Antibody substitutions at a strand and helix site on a GNAT family protein

A phenylalanine on a beta strand was the landmark of this site on a GNAT family protein from Leuconostoc suionicum. Near it lay a largely hydrophobic helix face and another strand carrying tyrosines and a histidine. All structures and changes in binding described here were predicted, and none was measured.

The target, possibly one domain of the full protein: MGYWIQSKFKNRGIMTKSVRKVCEYAFENSGLNKLSLFADVENIGSNAVARHARFSYLATHQDYYVHRGQFRDMNEYYLLKRDF

The starting antibody Fv: VH: QVQLQESGPGLVKPSETLSLTCTVSGGSISRGVYNWGWIRQPPGKGLEWIGSIFTLEITNYNPSLKSRVTISVDTSKNQFSLKMNSMTAADTAVYYCARGELLITEAIVSPFLYYFDYWGQGTLVTVSS VL: QSALTQPPSVSGAPGQRVAISCTGSSANIGARNYVHWYQQLPRTAPKLLIYGNNKRPSGVPDRFSGSQSGTSASLVITGLQPEDEADYFCQSNEGFTGETVFGTGTKVTVL

Predicted structure:
């Protein structure tokens, strides 16, 4: 059956947990204090994952990149180690 | 040291399903934060990414193959597997499994930034009647 | 759709410098996407050579170097050795979808 049925609610929770594991790895193995996550403004799932993984919104970068001939805006999020 | 080894049939009939398994040794597939990938190489041609599974749960597939590919994990056997339906002669290739290590750079977090640091030796799969 | 383009072949004499280009788009090279390089000796599996544009894993000689500028990346081999005769592939990710993309491959011939 389709990828779509698996992904709607289950994959957001799973992706959120996976992003948190990446953050843990980065904080523990790289010595970093602050992490960044970027998501295309129109990617509803990625922006939801950023919020659910407890990243904070920082800024929107207009005309950040080009995809299929159109300029795309990009949200930037951050997470501090002390807030993890 | 982590090692990967492909296993499965070397010959598949047209229209049938390919099933390959990658056995990981020298490390646990369930530990760490890795992408576990399948890549193929038709004879005399380049590398084509088939798909990967991230943290045992999140699959991402080459869109040209997505409709007929499934990647799965068996943590009890320390293995991950590829199923590819509806095989044709164009699918004849050496099939590799590989471990994708995350690139953490400039403090950017992304499950999609990875490079393959360990590869299996590859297994030739021929699609022929 | 975002195939990475490499020249089919390059050649050089022992001791010379060769460069291999890898050309993509802003969606897969640049803009916080990174290029990795693999060496494939005849009849063997690919081996990681360069990651993150310019980083060498342990055991890779310093005559191999990588760089990235704009929507292109380059692998440079200085002091070319007979054992460098191999196929070389670049790899990046499509930034919107996360899909892995390989380059078309370059055969290096040592004259």
């Amino acid at each position: 059956m389709g990828y779509w049925i698996q992904s709607k609610f289950k994959n957001r929770g799973i992706m959120t947990k996976s992003v948190r594991k990446v953050c843990e790895y980065a904080f523990e193995n790289s010595g970093l204090n602050k992490l960044s996550l970027f998501a295309d403004v129109e990617n509803i799932g990625s922006n939801a994952v950023a919020r659910h993984a407890r990243f904070s919104y920082l800024a929107t970068h207009q005309d950040y990149y080009v995809h299929r001939g159109q300029f795309r805006d990009m949200n930037e999020y951050y997470l501090l180690k002390r807030d993890f | 040291q982590v090692q990967l080894q492909e296993s499965g049939p070397g010959l598949v009939k047209p229209s049938e399903t390919l099933s390959l398994t990658c056995t990981v040794s020298g490390g646990s597939i369930s530990r760490g934060v890795y992408n576990w990938g399948w890549i193929r190489q038709p004879p005399g041609k380049g590398l084509e990414w088939i798909g990967s599974i991230f943290t045992l749960e999140i699959t991402n597939y080459n869109p040209s193959l997505k409709s007929r590919v499934t990647i799965s994990v068996d943590t009890s056997k320390n293995q991950f597997s590829l199923k590819m339906n509806s095989m044709t002669a164009a699918d004849t290739a050496v099939y590799y499994c590989a471990r994708g290590e995350l690139l953490i750079t400039e403090a950017i977090v992304s499950p999609f930034l990875y490079y393959f640091d360990y590869w299996g030796q590859g297994t030739l799969v021929t699609v022929s009647s | 759709q975002s195939a990475l383009t490499q020249p089919p072949s390059v050649s050089g004499a022992p001791g010379q410098r060769v460069a291999i280009s890898c050309t993509g788009s802003s969606a897969n090279i640049g803009a916080r996407n990174y290029v990795h390089w693999y060496q494939q000796l005849p009849r063997t599996a690919p081996k990681l050579l360069i990651y993150g544009n310019n980083k060498r894993p342990s055991g890779v000689p310093d005559r191999f170097s990588g760089s990235q500028s704009g929507t292109s990346a380059s692998l440079v081999i200085t002091g070319l050795q007979p054992e460098d005769e191999a196929d070389y592939f670049c790899q990046s990710n499509e930034g919107f979808t996360g899909e892995t993309v390989f380059g078309t491959g370059t055969k290096v011939t040592v004259l």

Antibody residues are marked VH or VL and numbered sequentially along each chain, and unmarked residues belong to the target. At the start, CDR-H3 made backbone hydrogen bonds to S36 and touched the phenylalanine, F38. All three VH loops met the helix spanning I14 to A26, while VL reached Y64 and H67. Each mutant was compared with the reference, meaning the best design up to that point.

The first mutant combined VH V109Y in CDR-H3 with VL F96Y in CDR-L3. The valine had touched V22, C23 and L35 and paired its backbone with S36, and the phenylalanine had rested on H67. Computed binding went up, and this became the reference. In a shifted pose, VH Y109 lay against F38 and VH I108 took over the pairing with S36. VL Y96 kept H67, added D40 and N43, and made hydrogen bonds with E42 and N43. Either the aromatic pairing or the broader VL contact could have supplied the gain.

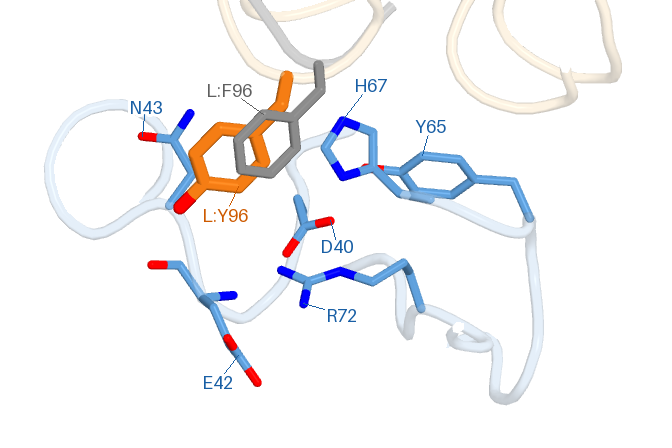
VL F96Y is shown near D40, E42, N43 and H67, with the old side chain gray, the new one orange and target residues blue. Here and below, any dashes link polar atoms that lie close in one sampled model; the text goes by what most predictions agree on, which may be fewer bonds.

VH P111I replaced a CDR-H3 proline that only grazed N43 and S46. Computed binding held about level, so the reference stayed. The pose moved, leaving the isoleucine in faint contact with M15, V19 and V22. VH E57 gained a salt bridge to K17, but VH S110 lost its backbone bond to F38, and such gains and losses may have cancelled.

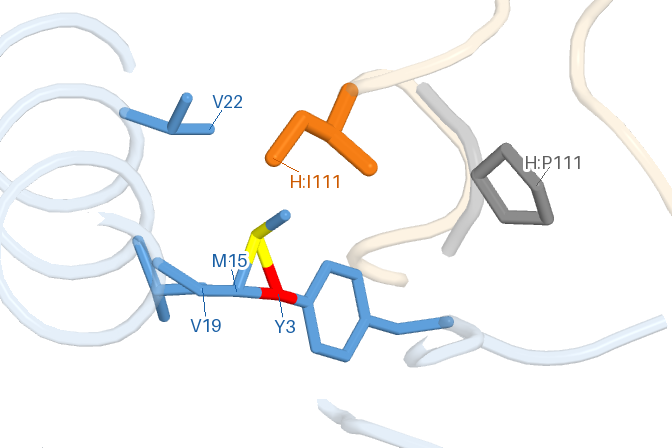
VH P111I is shown with M15, V19 and V22, the old binder superimposed on the new pose.

Next came VH F112Y, at a CDR-H3 contact with V22, together with VL Y96R, where the tyrosine had spanned D40, E42, N43 and H67. Computed binding went down. The new VH tyrosine still met V22, while the arginine hydrogen bonded to Y65 and H67 and let go of the rest of that patch. The pose shifted, and VH I108 lost its backbone bond to F38. A ring probably suited the VL position better, though the two substitutions were not separated.

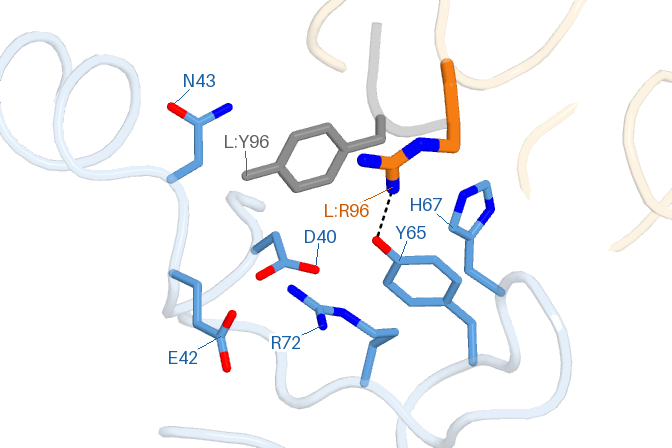
VL Y96R is shown among D40, E42, N43, Y65 and H67.

Another mutant carried VH V33I, F54L, P111L and F112H. VH V33 in CDR-H1 had touched K21, V22 and Y25, VH F54 in CDR-H2 and VH F112 had both met V22, and the proline had only brushed the target. Computed binding went down sharply. The complex could not be modelled reliably, so no contacts were available to explain the drop.

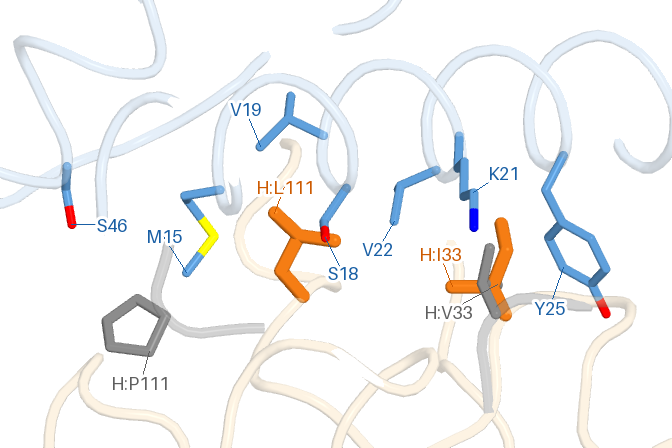
VH V33I and P111L are overlaid on the earlier design's pose near M15, K21, V22 and Y25.

VH I58V, Y109V and S110R were then combined with VL Y96F, restoring both starting residues changed in the first mutant. VH I58 in CDR-H2 had lightly touched M15 and S18, VH S110 had bonded to the F38 backbone and S46, and the tyrosines had covered F38 and the H67 patch. Computed binding was essentially unchanged, and the reference was kept. In a shifted pose, VH V58 met M15, VH V109 returned to V22, L35 and S36, and VL F96 moved to Y64 and M74. The arginine found no lasting partner. Apparently the loops had another arrangement that served about equally well.

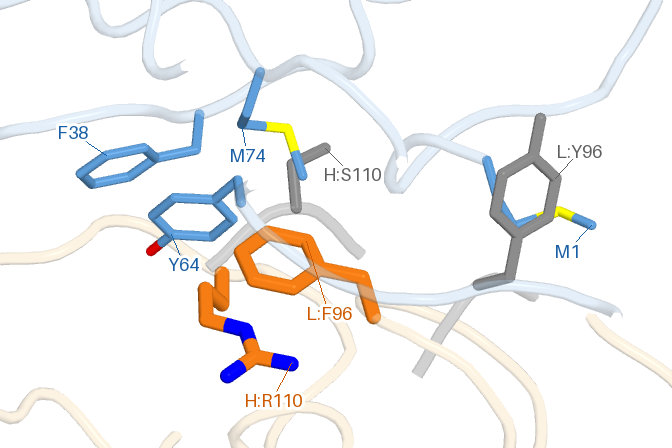
VL Y96F and VH S110R are shown with F38, Y64 and M74, the old binder superimposed on the new pose.

VH F54L was also tried alone, removing the ring that lay against V22. It left computed binding about where it was and was not carried forward. The leucine settled against M15, suggesting that this broad hydrophobic face could accept an aliphatic side chain here as readily as a ring.

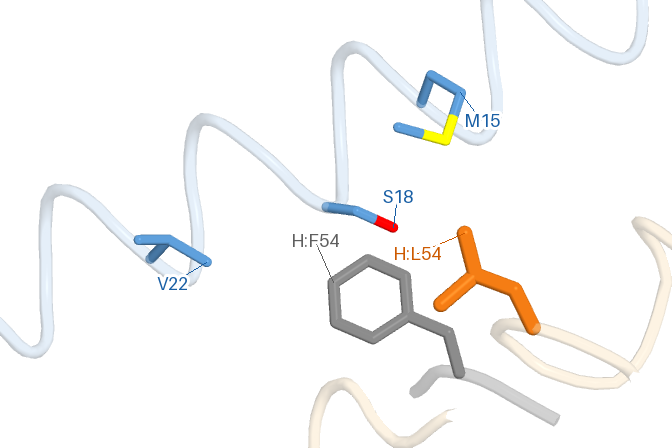
VH F54L is shown beside M15, S18 and V22.

VH I58T put a small polar residue where isoleucine had skimmed M15 and S18. Computed binding went down. The threonine made only marginal contact with I14 and M15, and elsewhere VL Y96 lost its packing against N43. The helix may have preferred a nonpolar neighbor, although such light contacts explained little.

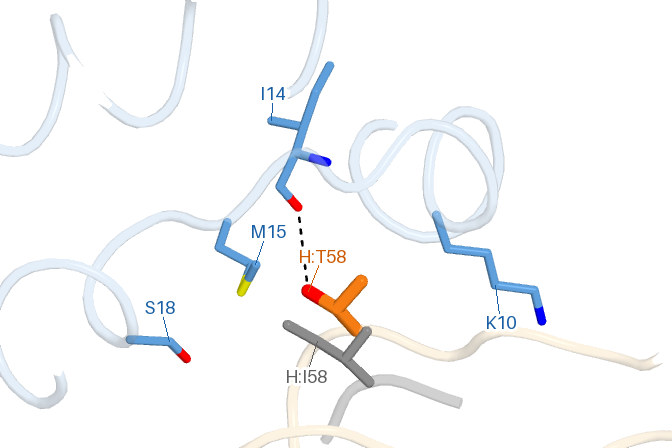
VH I58T is shown with K10, I14, M15 and S18.

In CDR-H3, VH T105A and F112Q changed a threonine at the fringe of L32 and the phenylalanine against V22. The pair sent computed binding down. Alanine stayed just as peripheral, while glutamine hardly reached G2, Y3 and V22. The pose moved, and VL R32 lost Y65 and M74. Removing a hydrophobic ring from the helix seemed the likelier cause, but it was not isolated.

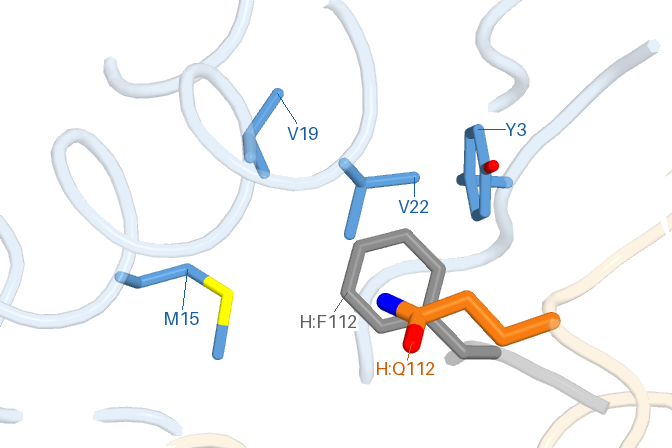
VH F112Q is shown near Y3, M15, V19 and V22.

The next mutant joined VH L102W and I108V to VL S26N and Y96K. In CDR-H3, VH L102 had touched V22 and Y25, and VH I108 had lain on L37 while pairing with S36 and F38. VL S26 in CDR-L1 had bonded to the V66 backbone, and VL Y96 had covered the H67 patch. Computed binding went far down, and no trustworthy pose emerged. Crowding by tryptophan and loss of the VL ring were both possible causes.

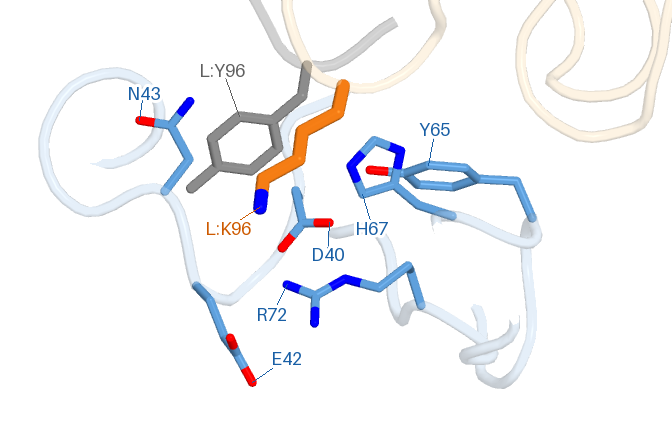
VL Y96K is shown with D40, E42, N43 and H67.

VH L102F and Y109H altered the leucine on V22 and Y25 and the tyrosine on F38. Here computed binding went down. As the pose shifted, the phenylalanine made no consistent contact, and the histidine left F38 for a glancing approach to M1. Neither took over its predecessor's job, so either could have been responsible.

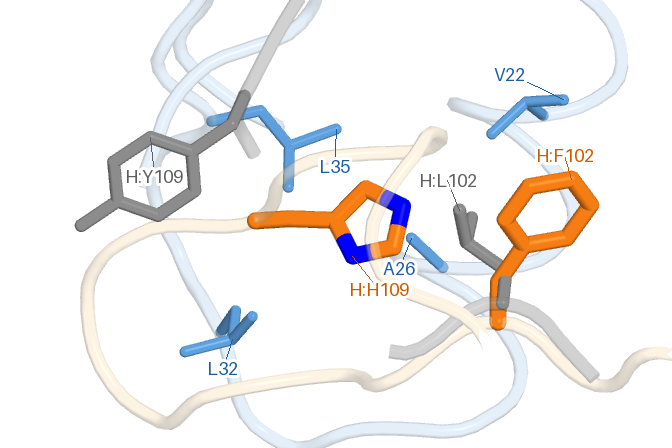
VH Y109H and L102F are shown with V22, A26, L32 and L35, the old binder superimposed on the new pose.

VH A107R came with VL S26G, Y96F and E99D. The CDR-H3 alanine had touched S36 and F38, the serine had bonded to V66, the tyrosine had occupied the H67 patch, and the CDR-L3 glutamate had lacked a regular partner. Computed binding went up, and all four substitutions entered the reference. VH R107 lay along F38 and hydrogen bonded to Y64, while VH Y109 gained a hydrogen bond to Y64 and packing against Y64 and M74. VL F96 covered D40, E42, N43 and H67 without the tyrosine's hydrogen bonds, and VL G26 and VL D99 made no stable contact. The network around Y64 was a plausible source of the gain, and the VL hydroxyl appeared dispensable.

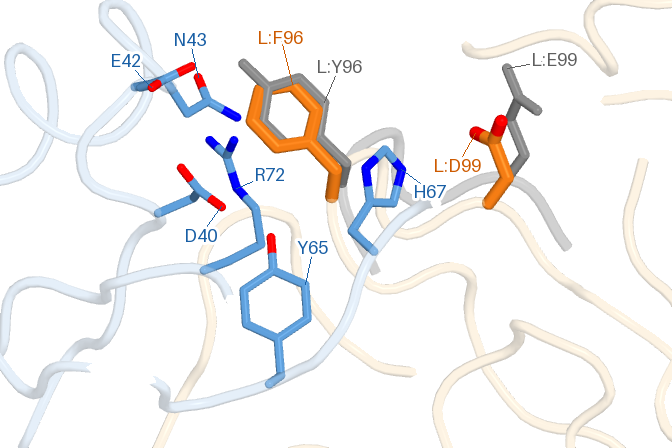
VL Y96F and E99D are shown with D40, E42, N43 and H67.

VH R107E then reversed the charge of the residue bridging F38 and Y64. Computed binding went down. Glutamate still touched F38 but made no bond to Y64, and VH Y109 lost its packing against Y64 and M74. This single substitution supported a role for arginine, probably because its long chain could lie on one ring while its tip bonded to the other residue.

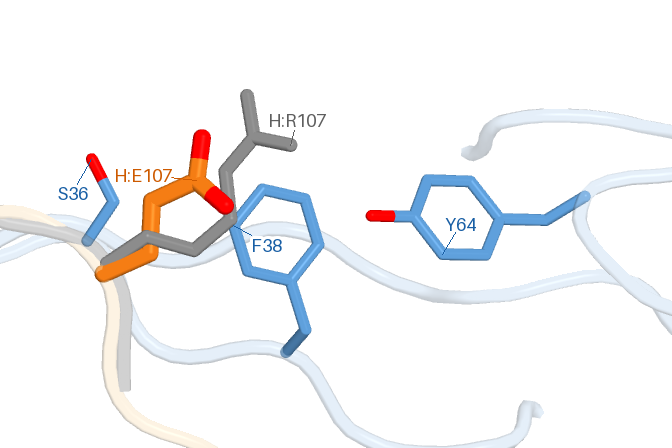
VH R107E is shown beside S36, F38 and Y64.

VH L102I moved the branch point of a side chain that now rested on Y25. With this change computed binding went up, giving a new reference. Isoleucine touched V22 instead, and nearby contacts rearranged: VH F54 traded V22 for M15, VH I58 reached N11, and VH E57 formed a salt bridge with K10, while VH V33 lost V22 and Y25. The benefit may have come from a better overall fit along the helix.

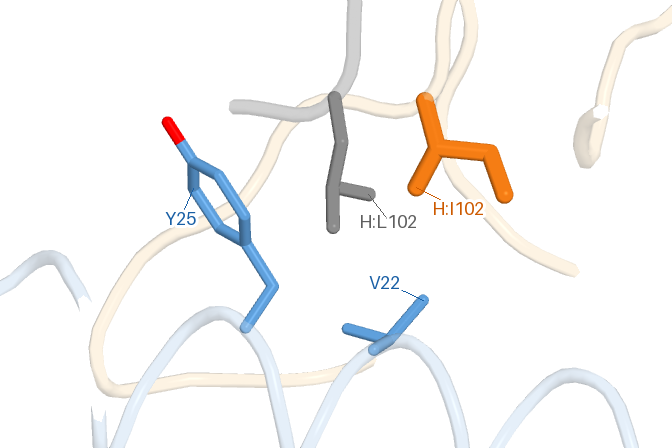
VH L102I is shown with V22 and Y25.

VH I108P, Y109V and S110F were tested with VL G95S. The three VH residues had formed the stretch that paired with S36 and F38, touched L37, and bonded to Y64 and S46. The CDR-L3 glycine had just reached Y65. Computed binding went down steeply. The pose shifted, and the proline touched S36 without either of the old backbone bonds. The valine kept F38 but not Y64, the phenylalanine reached M15, V19 and L37 but lost the bonds to S46, and VL S95 met Y65. Proline has no amide hydrogen to donate, so disrupted strand pairing was a likely contributor.

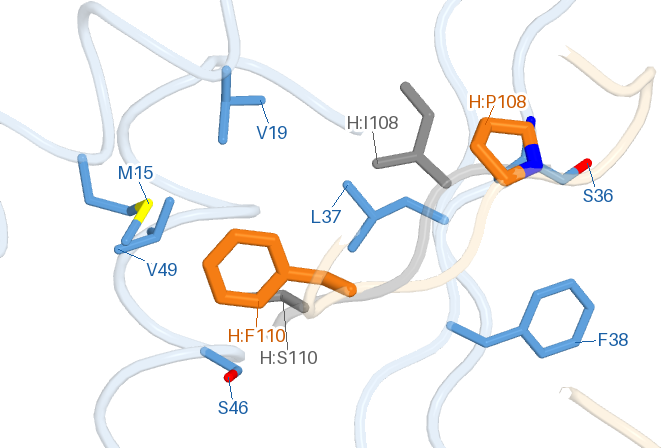
VH S110F and I108P are shown with M15, V19, S36, L37, F38 and S46.

VH Y109H was next paired with VL A31K in CDR-L1. The tyrosine had engaged F38 and Y64, and the alanine had sat at the edge of Y64. Computed binding went down. Although lysine lay against Y64, histidine scarcely reached F38 and made no bond to Y64. As in the other mutant with VH H109, the smaller ring seemed a poor stand-in for tyrosine.

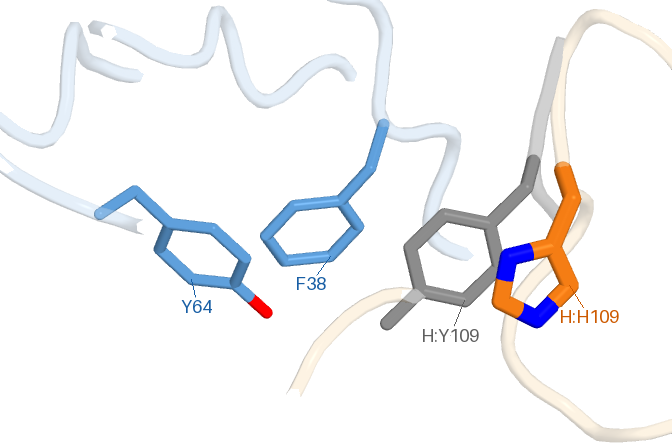
VH Y109H is shown with F38 and Y64.

VH Y109W and VL E94T replaced that same tyrosine and a CDR-L3 glutamate hydrogen bonded to H67. Computed binding went down by a large margin. The antibody adopted a different pose, with tryptophan among Y3, V22, C23, L35 and F55 and bonded to the S36 backbone, while threonine held nothing consistently. The larger ring may not have fitted beside F38, though losing the H67 bond could also have mattered.

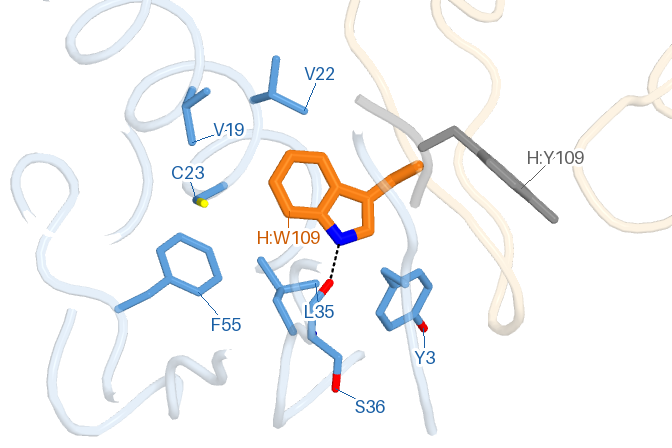
VH Y109W is shown with Y3, V22, C23, L35 and F55, the old binder superimposed on the new pose.

VL T97L changed a CDR-L3 residue with no persistent target contact. Computed binding went up, and the mutant became the reference. Leucine had no regular partner either, but VL G26 gained a backbone bond with V66, and the VL F96 backbone bonded to H67 as VL E94 released it. An indirect effect on loop shape was possible, since the leucine's own contacts did not explain the gain.

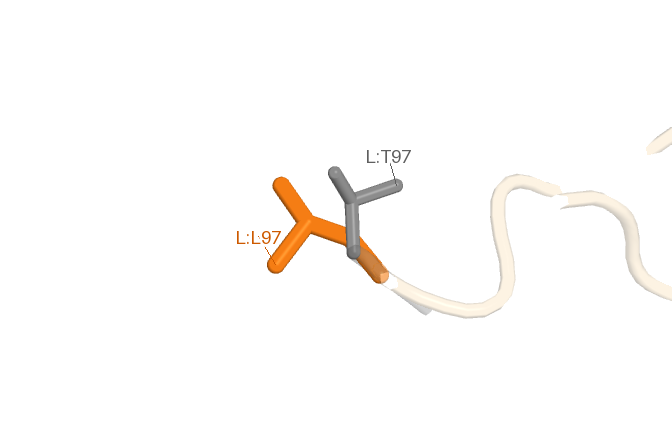
VL T97L is shown with no target residue near enough to draw.

That mutant was the best overall, with computed binding far above the start. It carried VH L102I, A107R and V109Y and VL S26G, T97L and E99D, with VL F96 back as it began.

Its sequence: VH: QVQLQESGPGLVKPSETLSLTCTVSGGSISRGVYNWGWIRQPPGKGLEWIGSIFTLEITNYNPSLKSRVTISVDTSKNQFSLKMNSMTAADTAVYYCARGEILITERIYSPFLYYFDYWGQGTLVTVSS VL: QSALTQPPSVSGAPGQRVAISCTGSGANIGARNYVHWYQQLPRTAPKLLIYGNNKRPSGVPDRFSGSQSGTSASLVITGLQPEDEADYFCQSNEGFLGDTVFGTGTKVTVL

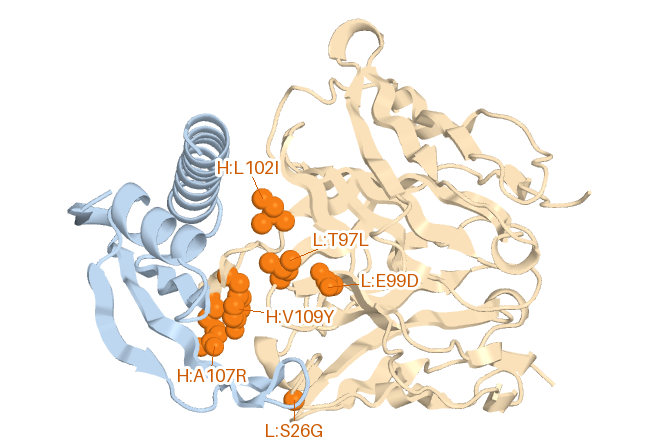
The whole final complex is shown with the target pale blue, the binder pale orange and side chains that differ from the start as orange spheres.

For this target, the predictions favored a CDR-H3 that paired its backbone with S36 and F38 through VH E106, VH I108 and VH S110, with the serine also bonding to S46. Arginine at VH 107 and tyrosine at VH 109 suited the neighboring surface, each covering F38 and hydrogen bonding to Y64. Along the helix, the preferred design used hydrophobic residues at VH 54, 58, 102, 104 and 112, with isoleucine ahead of leucine at VH 102 and VH E57 opposite K10. On the VL side, the predictions favored phenylalanine or tyrosine at VL 96 against the D40 to H67 patch, and leucine over threonine beside it.

The clearest things to avoid, from single substitutions, were glutamate at VH 107 and threonine at VH 58. Mutants with several substitutions also argued, less directly, against proline in the pairing strand, aromatic bulk at VH 102, histidine or tryptophan at VH 109, more polar replacements for VH F112, and a positive charge at VL 96.